The nanobody covers a largely helical surface of a bacterial DUF3791 domain-containing protein, where a patch of phenylalanine, valine and leucine side chains lies among acidic residues.

Target sequence: MDKKLIRYTVACVNEFAANKSLTEKQAFYYLCNHGAMDFLVEFYDVEHTLSFEDAINDLTLVSQQNGGKIQ

Starting nanobody sequence: QVQLQESGGGLVQAGGSLRLSCAASGYTISTYNMGWYRQAPGKEREFVAAISSNGRTLYADSVKGRFTISRDNAKNTVYLQMNSLKPEDTAVYYCAAGRGFLGPAEYWGQGTQVTVSS

Computed backbone of the complex, before any changes:
């Protein structure tokens, strides 16, 4: 995994945590468990061009499609 | 403001094909992520397919391998080729455009009905 991808994924986890009032650990496990981390890695070329607000919305939707309950 | 107009819906037998078109006006779609969503009676609107401004595609598991999304920026149009249609594909299909890849979309079309008979 290259350094830009790692930095972006960490930033998204932190932004998701802040947006959803989770710890960074909770956000990381939630996103991993609902396929959102895999999505973020696979679609990095799209997601890193978006605002964090738009990226968080995408992560929220992907998680919900895979059984996640966080709005 | 982007205006989206869907066309190509109709009645088709199971196993058949349809091609939906979504013509955009009032703005160029080249910088938008585009998608198709559908809503069956009594159900929530659900994701079908998305195509990013740079051409990356994502499909719902229920349509993967059967549906293909594409875009033609010169014609300001997005397409959904639907093959091997099933009765459970029956729904109103909506075109959507936004800056986010999957949602929520900023602009929606009025929808086009697709009915798949068994």
């Amino acid at each position: 995994m290259d350094k830009k991808l790692i930095r972006y994924t960490v930033a998204c986890v932190n932004e998701f945590a802040a947006n959803k009032s989770l710890t960074e650990k909770q956000a990381f496990y939630y996103l991993c468990n609902h396929g959102a981390m895999d999505f973020l890695v696979e679609f990095y070329d799209v997601e890193h061009t978006l605002s964090f607000e738009d990226a968080i919305n995408d992560l929220t939707l992907v998680s919900q499609q895979n059984g996640g309950k966080i709005q | 403001q982007v205006q989206l107009q869907e066309s190509g819906g109709g009645l088709v037998q199971a196993g058949g094909s349809l091609r939906l078109s979504c013509a955009a006006s009032g703005y160029t779609i080249s910088t938008y992520n585009m998608g198709w969503y559908r809503q069956a009676p009594g159900k929530e609107r659900e994701f079908v397919a998305a195509i990013s401004s740079n051409g990356r595609t994502l499909y719902a598991d229920s349509v993967k391998g059967r549906f293909t999304i594409s875009r033609d920026n010169a014609k300001n149009t997005v397409y959904l080729q639907m093959n091997s249609l099933k009765p459970e594909d029956t729904a109103v299909y909506y075109c959507a455009a936004g800056r986010g890849f999957l949602g929520p979309a900023e602009y929606w079309g009025q929808g086009t009905q697709v009915t798949v008979s068994s």

The binder meets this surface through CDR2 and CDR3. Residues are numbered sequentially along each chain, not by an antibody scheme. All structures here are computed models, and every effect on binding is predicted from them rather than measured.

## Threonine at position 103

The first mutant has threonine in place of Gly103, a CDR3 residue whose backbone hydrogen-bonds to target Asp58. The mutation is predicted to be beneficial, and this mutant becomes the running best. Thr103 loses that bond but rests against target Asn57, taking over a contact from binder Pro104. Threonine may also steady the loop.

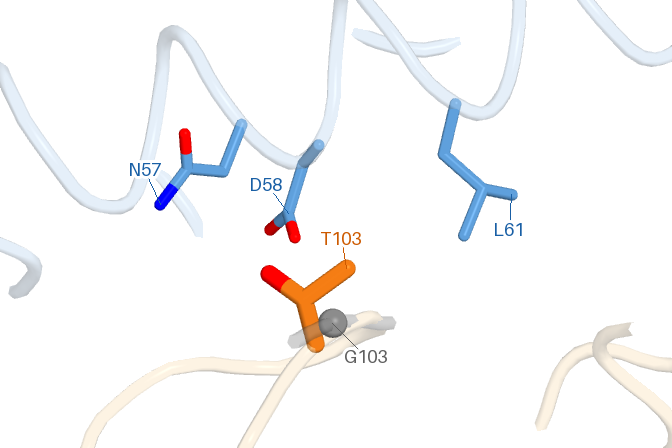
Threonine (orange) in place of Gly103 (gray), with target Asn57, Asp58 and Leu61 in blue. Here and below, any dashes link polar atoms that lie close in one sampled model; the description keeps to bonds found in a majority of the models.

## Aspartate at position 56

Aspartate goes in place of Arg56 in CDR2. The arginine lies against target Phe43, Asp45 and Val46, forming a salt bridge with Asp45 and a hydrogen bond to the Glu42 backbone. The prediction is strongly deleterious. Asp56 touches only Phe43, and binder Asn54 loses its hydrogen bond to Asp45. A short carboxylate probably suits this acidic edge poorly.

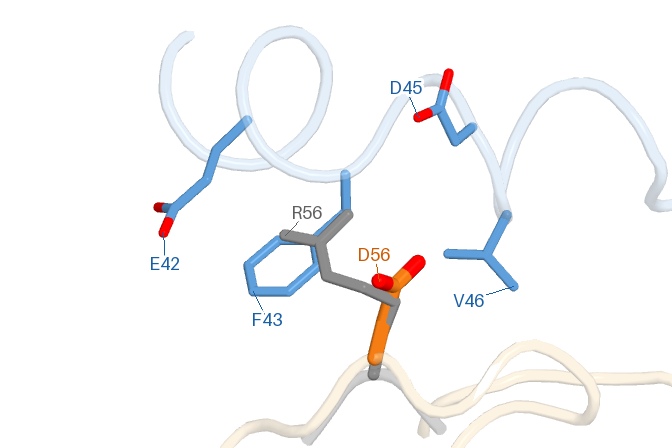
Aspartate in place of Arg56, beside target Glu42, Phe43, Asp45 and Val46.

## Serine at position 56

Serine in place of Arg56 puts a small, uncharged residue where the salt bridge to target Asp45 forms. This is predicted to be strongly deleterious. Again only the contact with target Phe43 survives, and binder Asn54 loses its bond. Since serine carries no charge, losing arginine's interactions seems sufficient to do the damage.

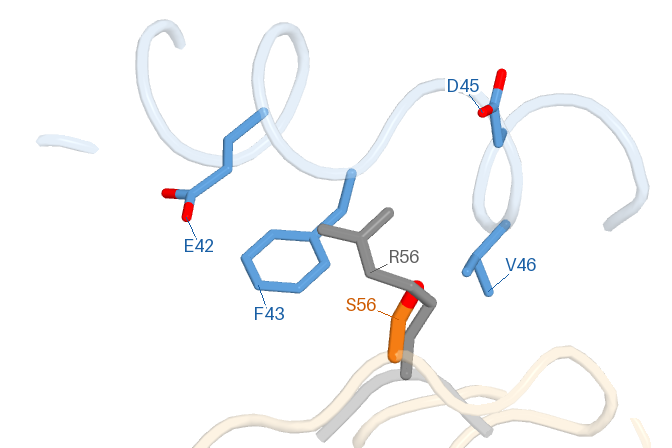
Serine in place of Arg56, with target Glu42, Phe43, Asp45 and Val46.

## Glycine at position 104

This mutant carries glycine in place of Pro104, which has no consistent target contact in the running best. The change is predicted to be neutral, so proline stays. Gly104 grazes target Asp54, and binder Thr103 gains a hydrogen bond to target Asp58. The proline ring appears dispensable.

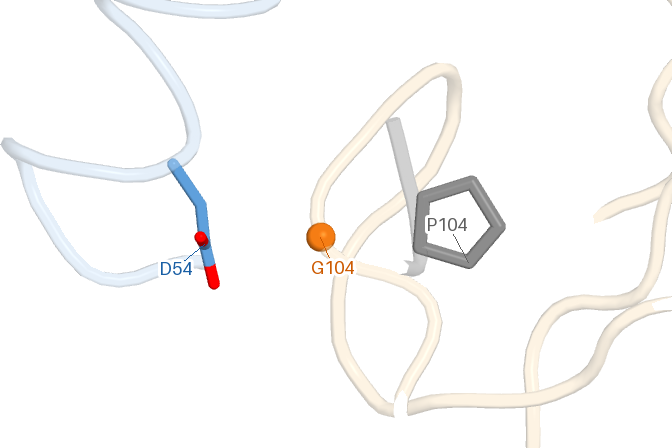
Glycine in place of Pro104, near target Asp54.

## Arginine at position 100

Arginine is put in place of Gly100, a CDR3 residue that only brushes target Leu50 and Asp54. A strongly deleterious effect is predicted. Arg100 lies against Asp54 and forms a salt bridge with it, while binder Arg56 loses its packing against target Asp45. Accommodating the long side chain may cost more than the new charge pair returns.

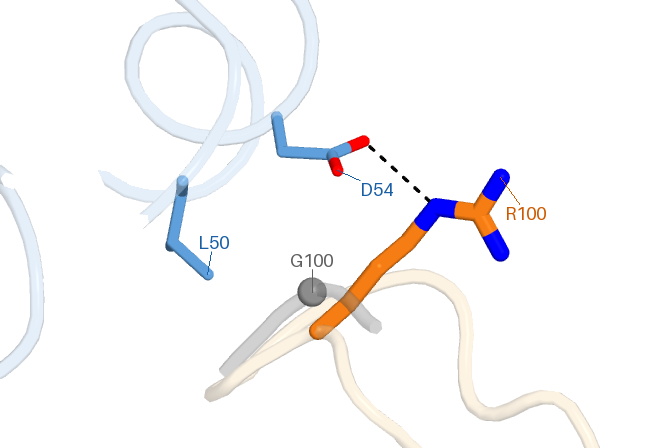
Arginine in place of Gly100, with target Leu50 and Asp54.

## Phenylalanine at position 58

In CDR2, phenylalanine stands in place of Leu58, which contacts target Phe39 and Phe43. The mutation is predicted to be beneficial and joins Thr103 in the running best. Phe58 keeps both aromatic partners and also reaches target Val62, so the larger ring probably covers the hydrophobic patch more fully.

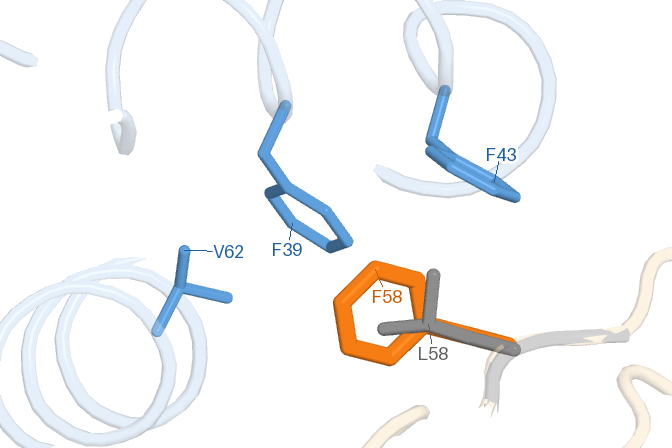
Phenylalanine in place of Leu58, among target Phe39, Phe43 and Val62.

## Isoleucine at position 102

The next mutant has isoleucine in place of Leu102, which sits against target Phe39, Asp58 and Leu61 and hydrogen-bonds to Asp58 through its backbone. The predicted effect is deleterious. Ile102 keeps these contacts, and binder Phe101 and Thr103 even gain hydrogen bonds to Asp58. The contacts do not explain the result, though branching nearer the backbone may fit less comfortably.

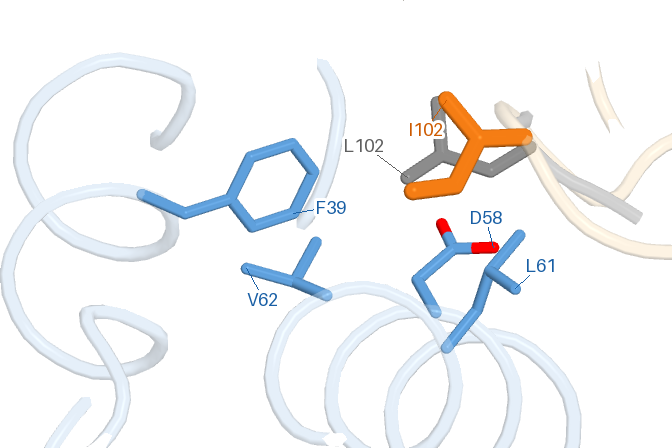
Isoleucine in place of Leu102, with target Phe39, Asp58, Leu61 and Val62.

## Serine at position 28

Serine in place of Thr28 removes a methyl group from a CDR1 residue with no lasting target contact. It is predicted to be neutral and is not carried forward. Ser28 also stays clear of the target, which likely accounts for the indifference.

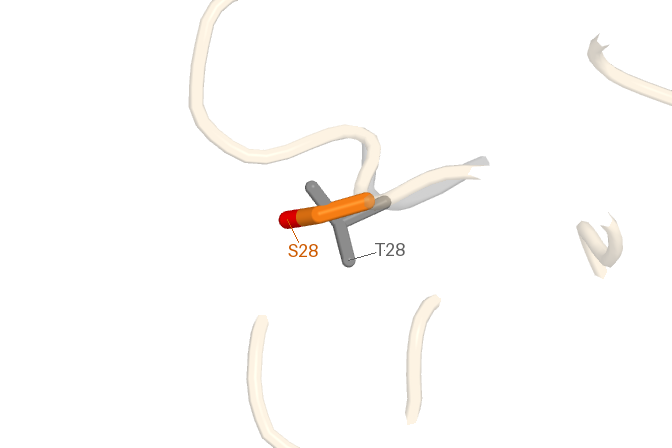
Serine in place of Thr28, with no target residue near enough to draw.

## Aspartate at position 56, alongside Phe58

Aspartate in place of Arg56 recurs, now in the binder carrying Phe58, where arginine still engages target Glu42, Phe43, Asp45 and Val46. Here the mutation is predicted to be deleterious, though less severely than before. Only the Phe43 contact remains, and binder Asn54 again lets go of Asp45. The neighbouring ring apparently cannot replace these polar interactions.

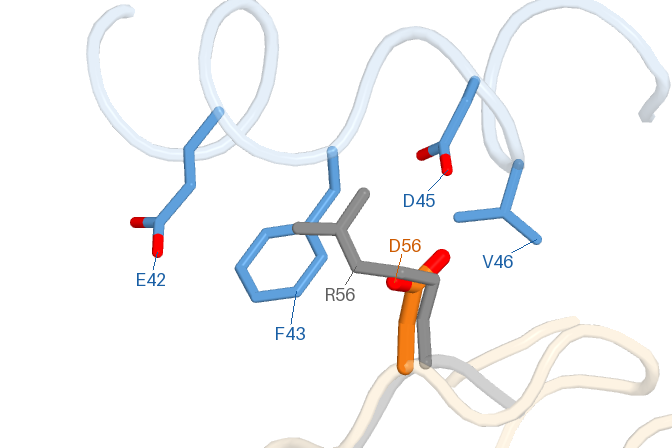
Aspartate in place of Arg56, shown with target Glu42, Phe43, Asp45 and Val46.

## Asparagine at position 58

Asparagine goes in place of Phe58, whose ring spans target Phe39, Phe43 and Val62. This mutation is predicted to be deleterious. Asn58 retains only Phe43, although binder Thr103 gains hydrogen bonds to target Asp58. A small polar amide is probably a poor cover for nonpolar surface.

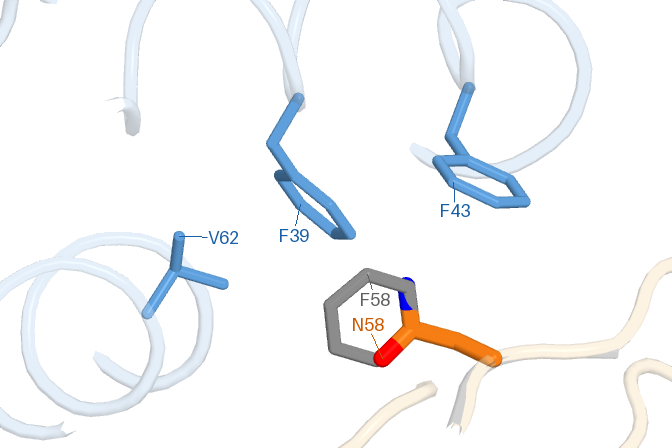
Asparagine in place of Phe58, beside target Phe39, Phe43 and Val62.

## Proline at position 100

Proline in place of Gly100 constrains the backbone where CDR3 skims target Leu50 and Asp54. The prediction is strongly deleterious. No reliable bound arrangement emerges, so new contacts cannot be assigned. The loop may need a backbone shape that proline cannot adopt.

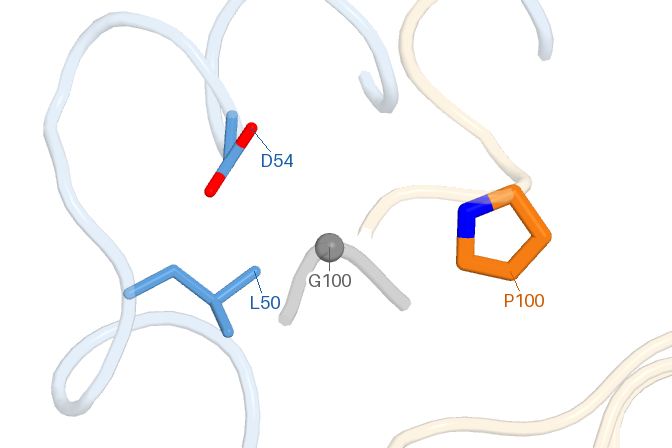
Proline in place of Gly100, overlaid on the earlier design's pose, with target Leu50 and Asp54.

## Tryptophan at position 100

With tryptophan in place of Gly100, a large aromatic group enters the same lightly touching spot by target Leu50 and Asp54. It is predicted to be strongly deleterious, and the binder's placement is uncertain. Three very different replacements fare badly here, suggesting that glycine's small size or backbone freedom matters.

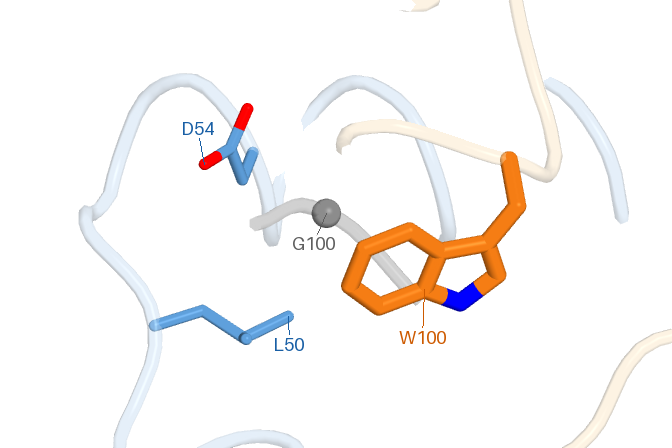
Tryptophan in place of Gly100, superimposed on the earlier design's pose, near target Leu50 and Asp54.

## Glutamine at position 101

This mutant has glutamine in place of Phe101, the CDR3 ring nestled against target Phe39, Phe43 and Val46. A strongly deleterious outcome is predicted, and the modelled complex is too uncertain to show new contacts. A flexible polar chain presumably cannot reproduce the ring's hydrophobic packing.

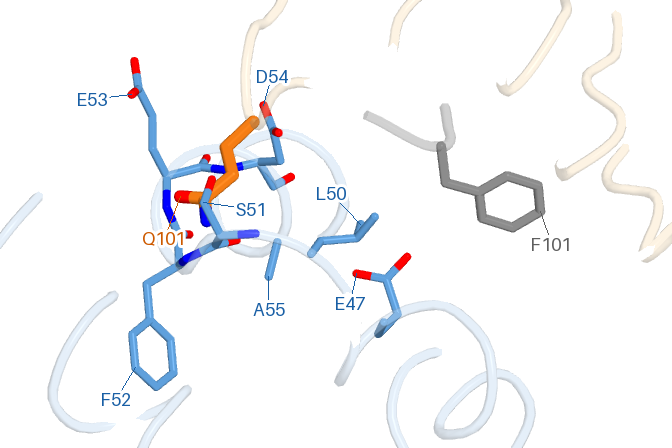
Glutamine in place of Phe101, laid onto the earlier design's pose, with target residues including Glu47, Leu50 and Asp54.

## Tyrosine at position 58

Tyrosine in place of Phe58 adds a hydroxyl to the ring touching target Phe39, Phe43 and Val62. The addition is predicted to be strongly deleterious. Tyr58 keeps Phe39 and Val62 but loses Phe43. The hydroxyl may displace the ring or be costly to bury, so aromatic character alone seems insufficient.

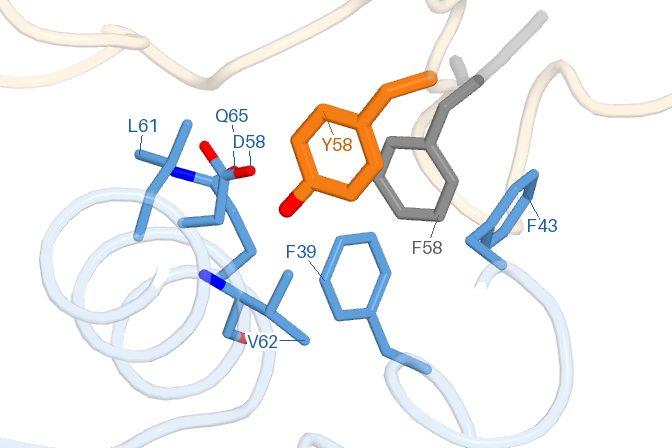
Tyrosine in place of Phe58, with target residues including Phe39, Phe43, Val62 and Gln65.

## Serine at position 102

Serine is put in place of Leu102, which lies across target Phe39, Asp58 and Leu61. The predicted effect is strongly deleterious, and the mutant cannot be placed on the target with confidence. Together with the isoleucine result, this suggests a need for both nonpolar bulk and leucine's shape.

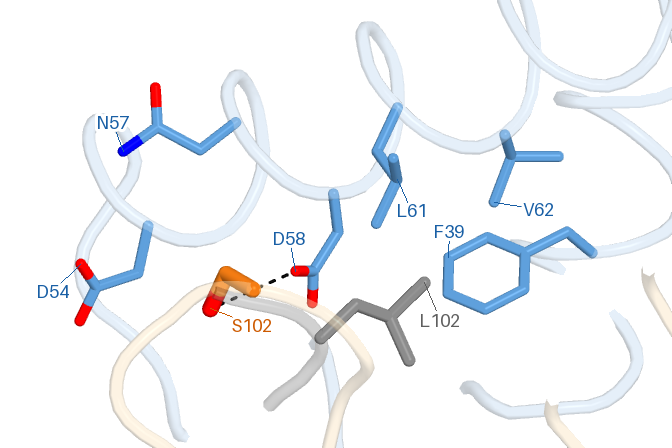
Serine in place of Leu102, with target residues including Phe39, Asp58 and Leu61.

## Isoleucine at position 58

Isoleucine in place of Phe58 puts a branched aliphatic chain where the ring meets target Phe39, Phe43 and Val62. The exchange is predicted to be deleterious. Like the original leucine, Ile58 touches both phenylalanines but misses Val62, supporting the idea that phenylalanine's advantage lies in its reach.

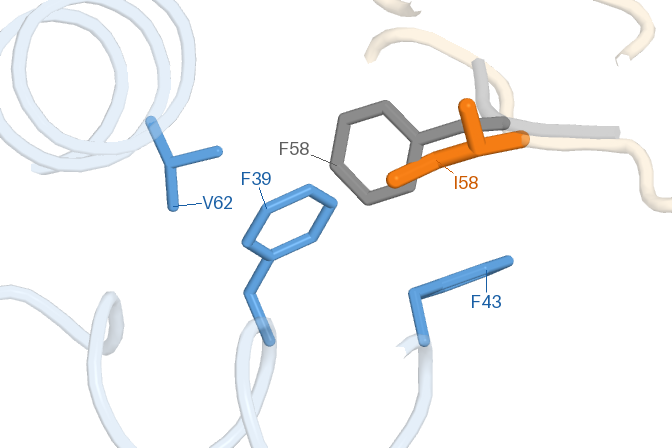
Isoleucine in place of Phe58, next to target Phe39, Phe43 and Val62.

## What the predictions favor

The best design overall carries threonine in place of Gly103 and phenylalanine in place of Leu58. Together the mutations are predicted to be strongly beneficial relative to the start, and the interface is modelled with confidence.

Final nanobody sequence: QVQLQESGGGLVQAGGSLRLSCAASGYTISTYNMGWYRQAPGKEREFVAAISSNGRTFYADSVKGRFTISRDNAKNTVYLQMNSLKPEDTAVYYCAAGRGFLTPAEYWGQGTQVTVSS

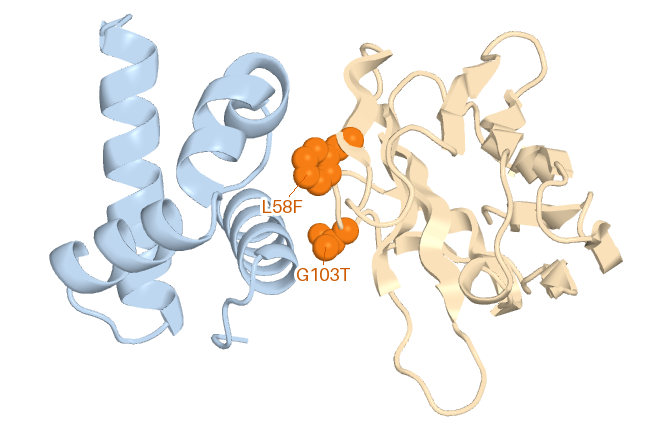
The final complex, with the target pale blue, the binder pale orange, and the Phe58 and Thr103 side chains as orange spheres.

The predictions favor closely fitted nonpolar side chains over the target's hydrophobic patch. Binder Phe58 and Phe101 share target Phe39 and Phe43, while binder Leu102 spans target Phe39 and Leu61 and bonds through its backbone to target Asp58. Binder Ser52 and framework Phe47 add contacts with target Val46 and Leu61, respectively. At the acidic edge, the favored residue is a long, positive Arg56, which joins binder Asn54 in holding target Asp45. In CDR3, glycine is preferred at 100 and threonine over glycine at 103, although Thr103 has no steady contact in the final model.

The changes to avoid in the binder are short or acidic residues at 56, bulk or rigidity at 100, and polar groups at 58, 101 or 102. Even isoleucine is disfavored at 58 and 102. On this surface, the predictions favor preserving shape and hydrophobic coverage over adding hydrogen bonds or salt bridges at their expense.